# A minibinder against a YrbI family phosphatase

The starting design was a 79-residue helical minibinder that laid two helices against its target, the YrbI family 3-deoxy-D-manno-octulosonate 8-phosphate phosphatase of Desulfosporosinus orientis.

Target: MVKLSMIVLDVDGTLTDGKITYGTGEAELKSFNIKDGLVIKAMQVIDLPVILLTGRKSDAVSRRGAELGCIVFDNVSDKVTVLKEICANRDIMLSEVLYIGDDLNDYAAMRLCGLRGCPSDAVEEICKISNFVSSKNGGDGAVREITEHYLRHADLWCTVLEHYNII

Starting binder: QKPEKKLDIRSKYLRKIMKRLKSSDDEEEKEIYKKEFIEDYDEVMKYLRNNSDDKEYRKKFYERNEEERELVKEIRKEQ

Computed backbone of the complex, before any changes:
Amino acid sequence: MVKLSMIVLDVDGTLTDGKITYGTGEAELKSFNIKDGLVIKAMQVIDLPVILLTGRKSDAVSRRGAELGCIVFDNVSDKVTVLKEICANRDIMLSEVLYIGDDLNDYAAMRLCGLRGCPSDAVEEICKISNFVSSKNGGDGAVREITEHYLRHADLWCTVLEHYNII
Amino acid sequence: QKPEKKLDIRSKYLRKIMKRLKSSDDEEEKEIYKKEFIEDYDEVMKYLRNNSDDKEYRKKFYERNEEERELVKEIRKEQ
Repeated sequence: MVKLSMIVLDVDGTLTDGKITYGTGEAELKSFNIKDGLVIKAMQVIDLPVILLTGRKSDAVSRRGAELGCIVFDNVSDKVTVLKEICANRDIMLSEVLYIGDDLNDYAAMRLCGLRGCPSDAVEEICKISNFVSSKNGGDGAVREITEHYLRHADLWCTVLEHYNII
Repeated sequence: QKPEKKLDIRSKYLRKIMKRLKSSDDEEEKEIYKKEFIEDYDEVMKYLRNNSDDKEYRKKFYERNEEERELVKEIRKEQ
């Protein structure tokens, strides 16, 4: 049984398909998956923090994070330092963190975490360091599949099912 | 962001690992923390070497982290 204390999610290419659609003005549009959202929201029920850790700044990400009860760290160029600061402040060991990412800028932070997952379409270097590679692409339910996998292995999935009155 | 600030942040996490290791009563847990401590210490020292040329800061950094340095030596003797 694994210990899971925090989930850290990259956004572009992980929670999304990696496409950025520009609107008029400074608008950026992103599409998020509903099944990912449900499992992320459920983490509030079991008091398990979910961090969005992204190098971009976007109103869409801020809005999605607020909807799901996530803590958003955006415009981050040094994911390792930020991740270590979060862990130190929360008294969480990196061995207890699930990091889900898809591209080279996740590598340095992701490799430090004890639990690592990636979408099917993640770059080769990220797949190689992942403990679990989803059968689904980024933005198409990969985060849901990975998160559910690790919740089952941490013996936390039953608590989610209880919340929804399934068991 | 300045390397020294990043080093202060990174060493804070290193110290949290050390506290966990010293307070643990579980031998399996201790071995996990020892491994993480060595890896994190080595990463922090590599970052210091690569990102700080300030001789005065390096000296102060070593002095502030003497306990961590001695613990690394102790763990390595066991191996």

All structures and effects on binding described here were computed rather than measured.

The binder's first helix followed the target helix running from V80 to N89, then crossed the loop after it. Binder K6 and R10 paired with target D78, Y13 lay against target K84, C87, A88 and L94, and R20 formed salt bridges with target D91 and E96. On the second helix, binder Y33 and E36 touched target M93, while D40 and E43 paired with target K84.

## The two helices and target K84

The first mutant, R20->K + E36->P + E43->N, was predicted to reduce binding sharply. The binder settled into a different pose, without the salt bridges from positions 20 and 43, and P36 lay near target S95 and L112. Proline lacks a backbone hydrogen-bond donor and may have disturbed the second helix.

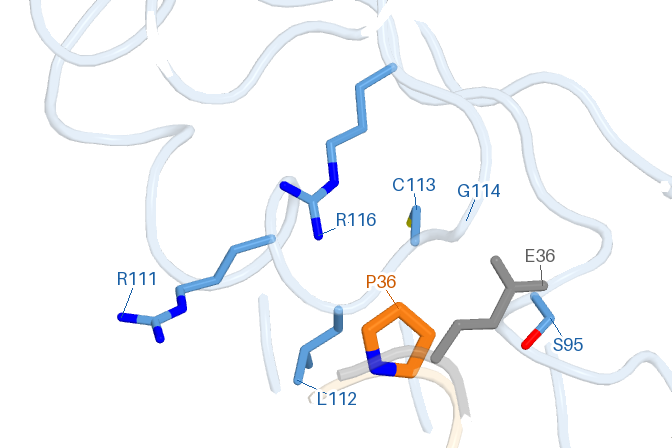
E36->P near target S95 and L112, with the old binder laid onto the new pose (old side chain gray, new orange, target residues blue). In every panel, a dashed line is a polar contact in that particular model; the text counts only contacts that most of the models share.

Against the target, I9->L + Y13->W + E43->T was predicted to perform far worse than the working design, still the starting sequence. No reliable pose emerged. Tryptophan is bulkier than Y13 and lacks its hydroxyl, the likely donor to target L94's backbone, though the other swaps could also have mattered.

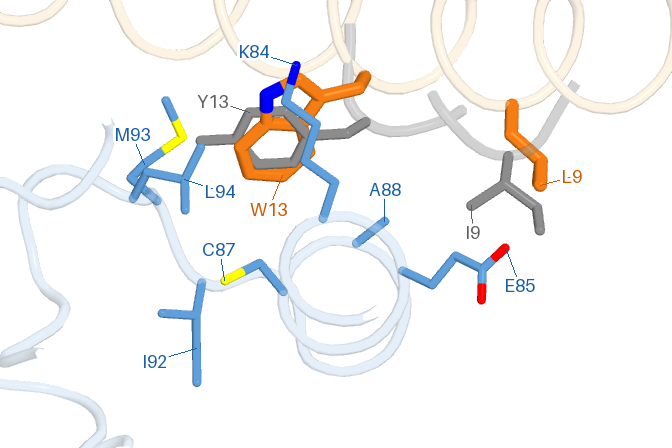
Y13->W and I9->L beside target K84, E85, A88 and L94.

Predicted binding improved under K6->S + E43->D. Binder S6 gave up the salt bridge to target D78 but still touched T81. The shorter D43 kept target K84 and added a salt bridge to R111 and contact with L112, perhaps fitting better between the basic residues. This became the working design.

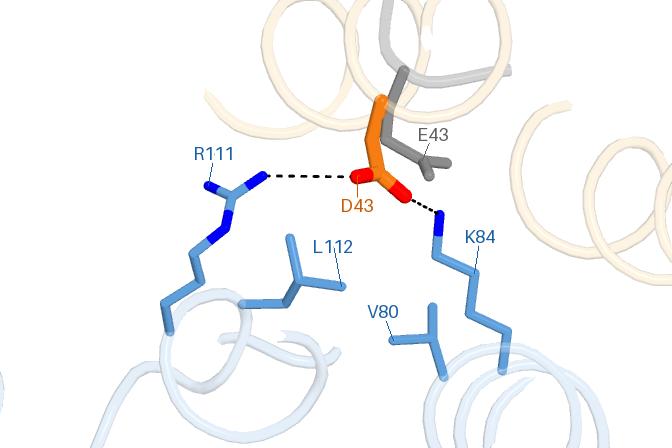
E43->D among target V80, K84, R111 and L112.

K16->Q + R20->F + E36->I was a large predicted loss, leaving no dependable pose. Phenylalanine could not replace binder R20's charge pairing with target D91 and E96, nor could isoleucine supply E36's hydrogen bond to target S95.

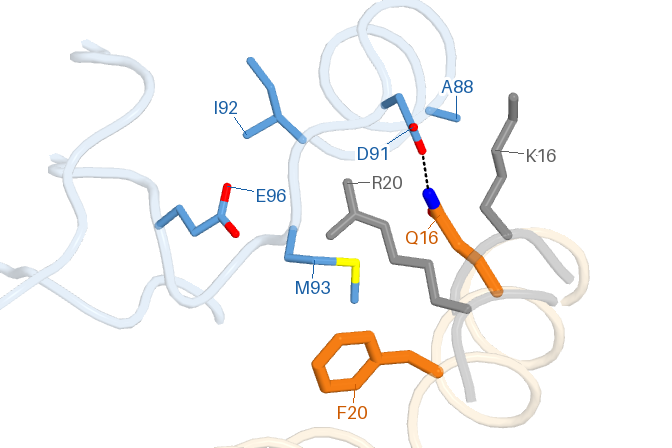
R20->F and K16->Q near target A88, D91, M93 and E96.

The mutant I17->V + E39->L + D40->N was predicted to improve binding. Binder V17 still rested on target M93, and N40 held target K84 by a hydrogen bond instead of a salt bridge. L39 brushed target R111 and L112, where glutamate had made no lasting contact, so a little extra nonpolar packing may have helped. All three swaps were carried forward.

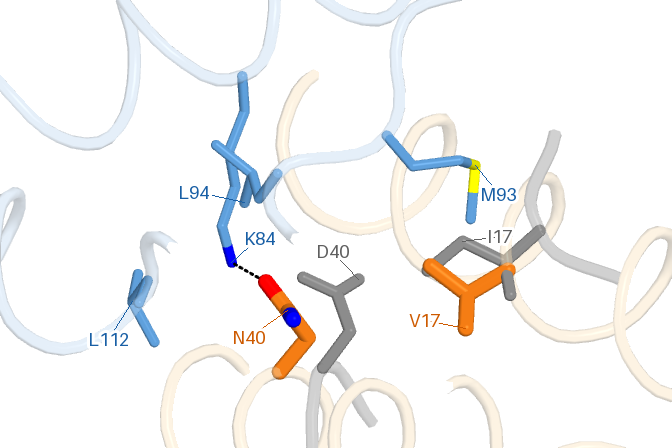
D40->N and I17->V near target K84, M93 and L94.

## Around target T81 and the D91 loop

R10->K + R20->M + E36->S fared far worse than the working design in the prediction. Binder K10 lost arginine's links to target D78 and T81 and put a positive charge beside target K84. M20 kept contact with target M93 but could not pair with D91, and S36 fell out of reach of the target.

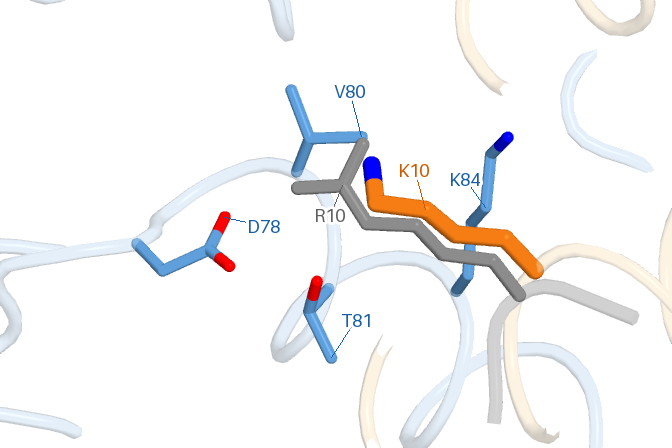
R10->K beside target D78, V80, T81 and K84.

Computed binding was severely impaired under R10->H + E36->A + D43->H. The binder found no convincing pose. Two of its acids were gone, one that had hydrogen-bonded to target L94 and S95 and one that had paired with target K84, and their joint loss may have been too much.

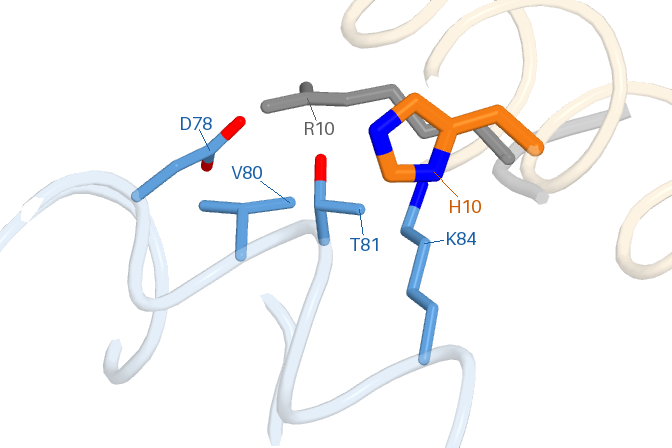
R10->H near target D78, T81 and K84, with the mutant laid onto the earlier pose.

R20->N + N40->F + Y47->L amounted to a heavy predicted loss, again with no settled pose. Binder Y47 had only grazed target D78. The likelier costs were losing R20's salt bridge to target D91 and putting a bulky ring where N40 had hydrogen-bonded to target K84.

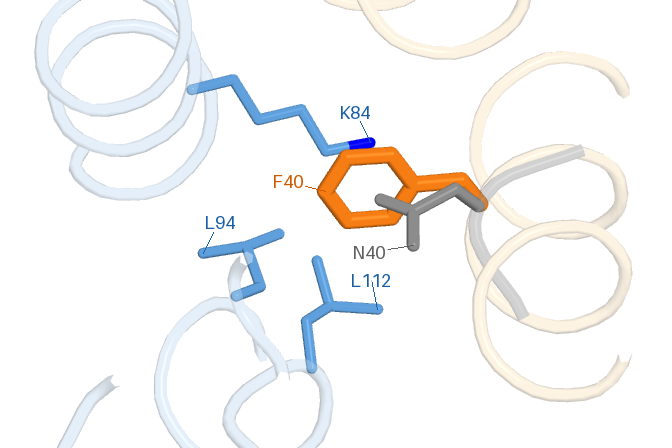
N40->F near target K84, L94 and L112, with the mutant laid onto the earlier pose.

The expected effect of R10->H + V44->M + S52->V was to improve binding. Binder H10 gave up target D78 but hydrogen-bonded to and lay against both T81 and K84, plausibly suiting that lysine because histidine is mostly uncharged. M44 only skimmed target K84, and V52, in a loop, had no stable target contact. This became the working design, suggesting that the earlier H10 mutant had suffered from its accompanying swaps.

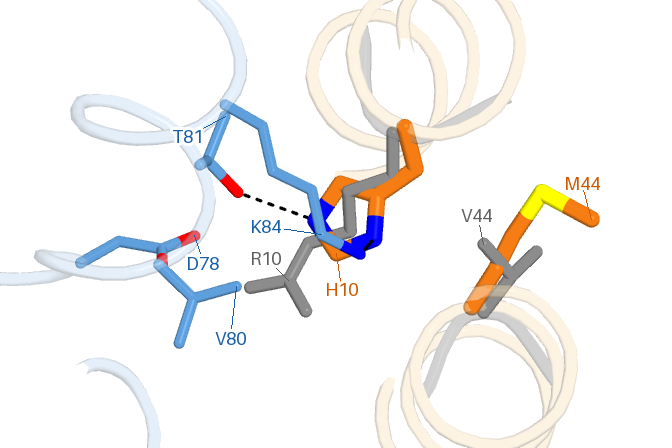
R10->H and V44->M around target V80, T81 and K84.

## Target M93, L94 and the L112 edge

E36->H + L39->F + Y47->H was predicted to perform far below the working design. Binder H36 still touched target L94 and S95 but lost the hydrogen bonds and the contact with M93. F39 kept target R111 but lost L112, while H47 stayed peripheral. The new rings at 36 and 39 may have fitted poorly.

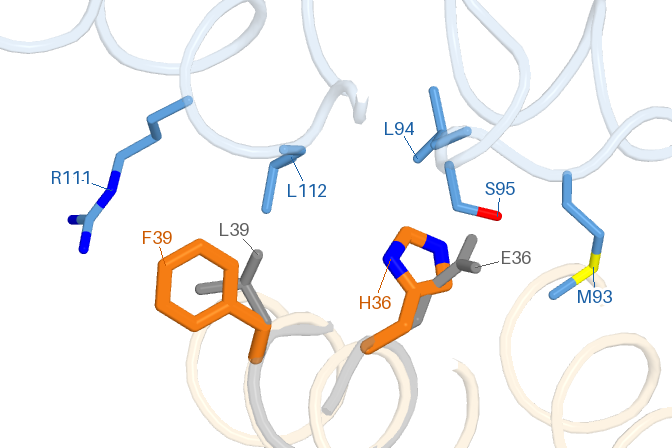
E36->H and L39->F against target M93, L94, S95, R111 and L112.

Modelled binding was impaired under I9->A + R20->E + L39->R. The small binder A9 touched target E85 but no longer T81 or K84. E20 placed an acid beside target D91, probably turning attraction into repulsion, while R39 retained leucine's contacts.

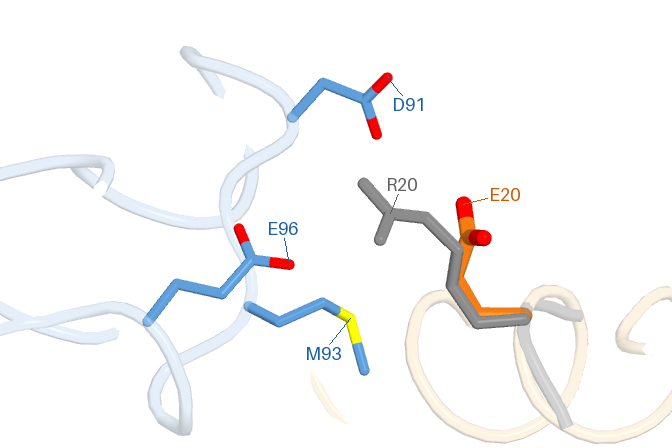
R20->E facing target D91, M93 and E96.

H10->W + V17->Y + L39->V came out as a large predicted loss. Binder W10 kept the hydrogen bond to target T81 but not to K84, Y17 stayed on target M93, and V39 scarcely reached target R111 and L112. Binder D43 traded target K84 for R111, and E36 lost its bond to target L94's backbone. The bigger rings may have shifted the helices.

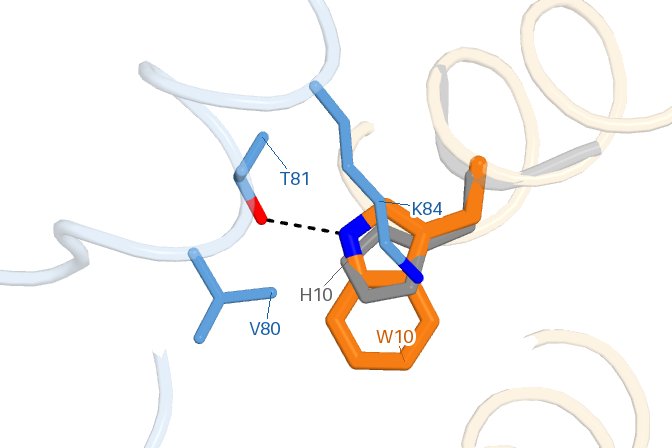
H10->W beside target V80, T81 and K84.

## Along the target helix to N89

The mutant Y13->I + V17->K + E36->G was expected to reduce binding drastically, and gave no trustworthy pose. It removed both binder side chains that hydrogen-bonded to target L94's backbone and put a charge where V17 had met the nonpolar target M93.

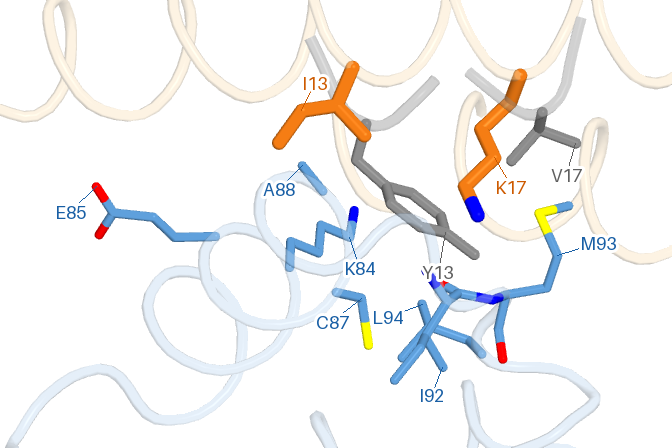
Y13->I and V17->K near target C87, M93 and L94, with the mutant laid onto the earlier pose.

H10->N + Y13->E likewise performed far worse in the prediction, with no clear pose. Both binder rings had rested on target K84. Glutamate was probably a poor substitute for tyrosine on the largely nonpolar surface of target C87, A88 and L94.

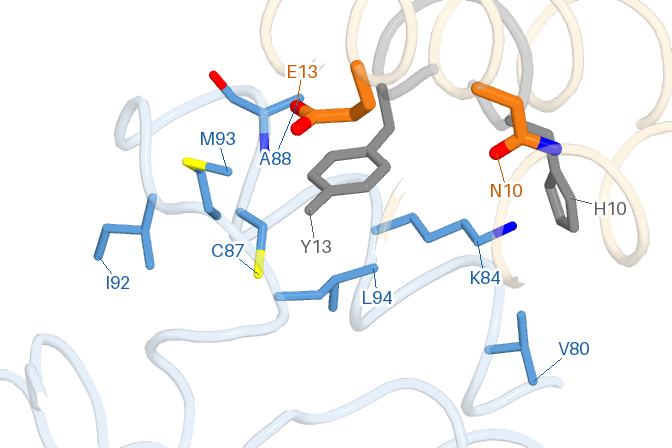
Y13->E and H10->N near target K84, C87, A88 and L94.

Predicted binding was preserved under K12->E + K16->Q + E36->S, and the working design stayed. Binder E12 lost the hydrogen bond to target N89 and S36 made no lasting contact, while Q16 gained a hydrogen bond to target I92's backbone. Either that compensated, or the lost contacts were dispensable.

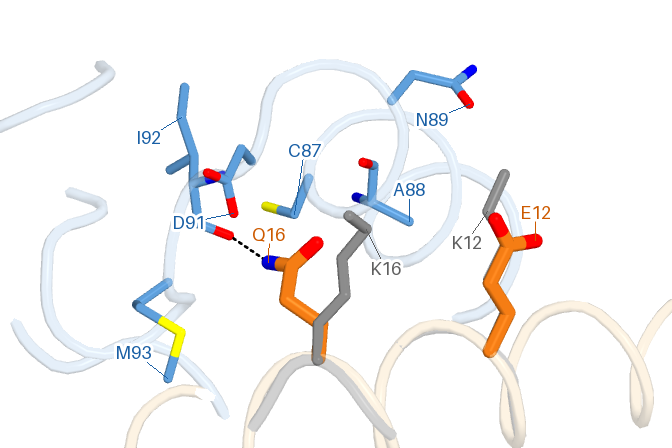
K16->Q and K12->E near target A88, N89, D91 and I92.

I9->K + K16->P + N40->P was a severe predicted loss, with no credible pose. A proline in each contacting helix probably distorted the binder, obscuring any effect of lysine where I9 had lain on target T81, K84 and E85.

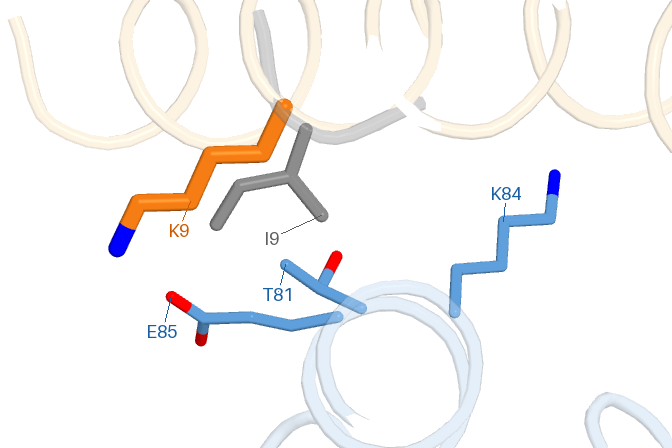
I9->K near target T81, K84 and E85, with the mutant laid onto the earlier pose.

## The second helix and the binder's ends

Q1->S + D43->S + R76->K did essentially nothing to predicted binding and was not kept. The binder's positions 1 and 76 had little or no target contact. S43 still touched target L112 and hydrogen-bonded to K84, suggesting that a short polar group could serve without a charge.

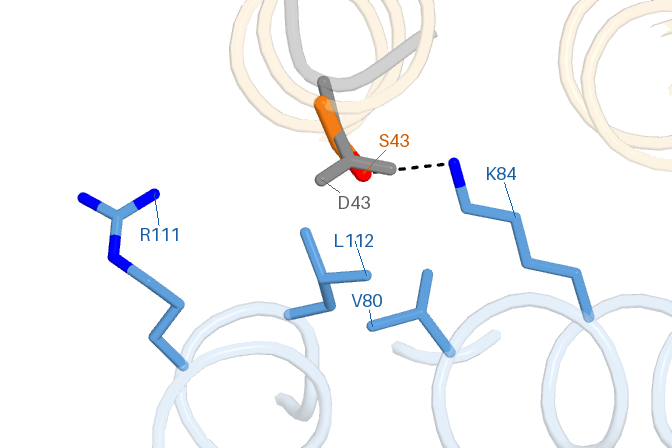
D43->S among target V80, K84, R111 and L112.

Q1->N + K12->F + E36->D was predicted to perform on a par with the working design, which again stayed. Binder N1 was off the target, and F12 kept target A88 but lost N89. D36 still hydrogen-bonded to target L94 and S95, so the shorter acid apparently sufficed. Binder R20 lost its salt bridge to target D91 without evident cost.

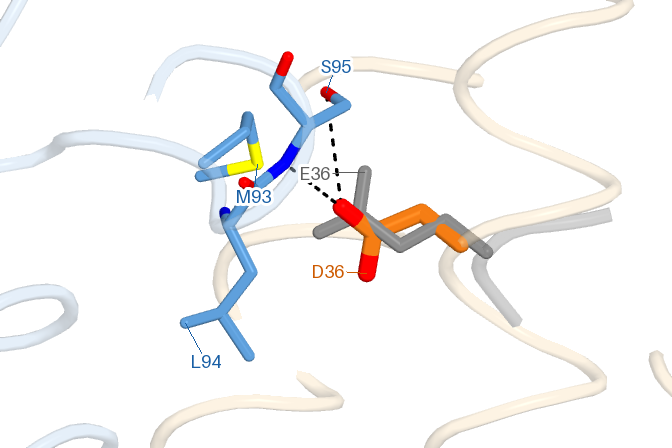
E36->D beside target M93, L94 and S95.

## What this target wants from a binder

The best design overall carried K6->S + R10->H + I17->V + E39->L + D40->N + E43->D + V44->M + S52->V. It had a confidently modelled interface and was predicted to bind far better than the start.

Final binder: QKPEKSLDIHSKYLRKVMKRLKSSDDEEEKEIYKKEFILNYDDMMKYLRNNVDDKEYRKKFYERNEEERELVKEIRKEQ

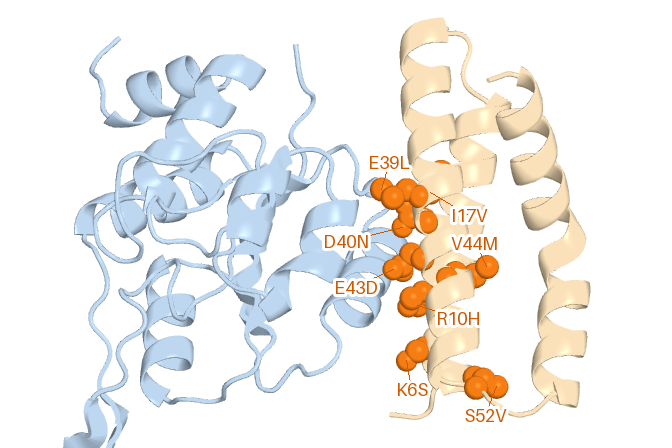
The final complex, with the target pale blue, the binder pale orange and side chains that differ from the start as orange spheres.

Since swaps always came in groups, preferences at single positions remain inferences. The predictions favor surrounding target K84 with hydrogen-bonding partners: histidine at binder position 10, asparagine at 40, and aspartate or serine at 43. They also favor tyrosine at 13, covering target C87, A88 and L94, and arginine at 20, facing target D91 and E96. Every mutant that replaced either of those two fared worse.

Modest aliphatic side chains suited the packing sites: binder I9 on the target helix, V17 on target M93, and L39 on target R111 and L112. An acid at binder position 36 could hydrogen-bond to target L94 and S95, though serine was tolerated in one combination. Binder positions 1, 12, 16 and 76 had some latitude.

The predictions argue against prolines in the contacting helices, bulky rings at binder positions 17, 39 and 40, lysine or tryptophan at 10, and an acid at 20 facing the target's acidic loop.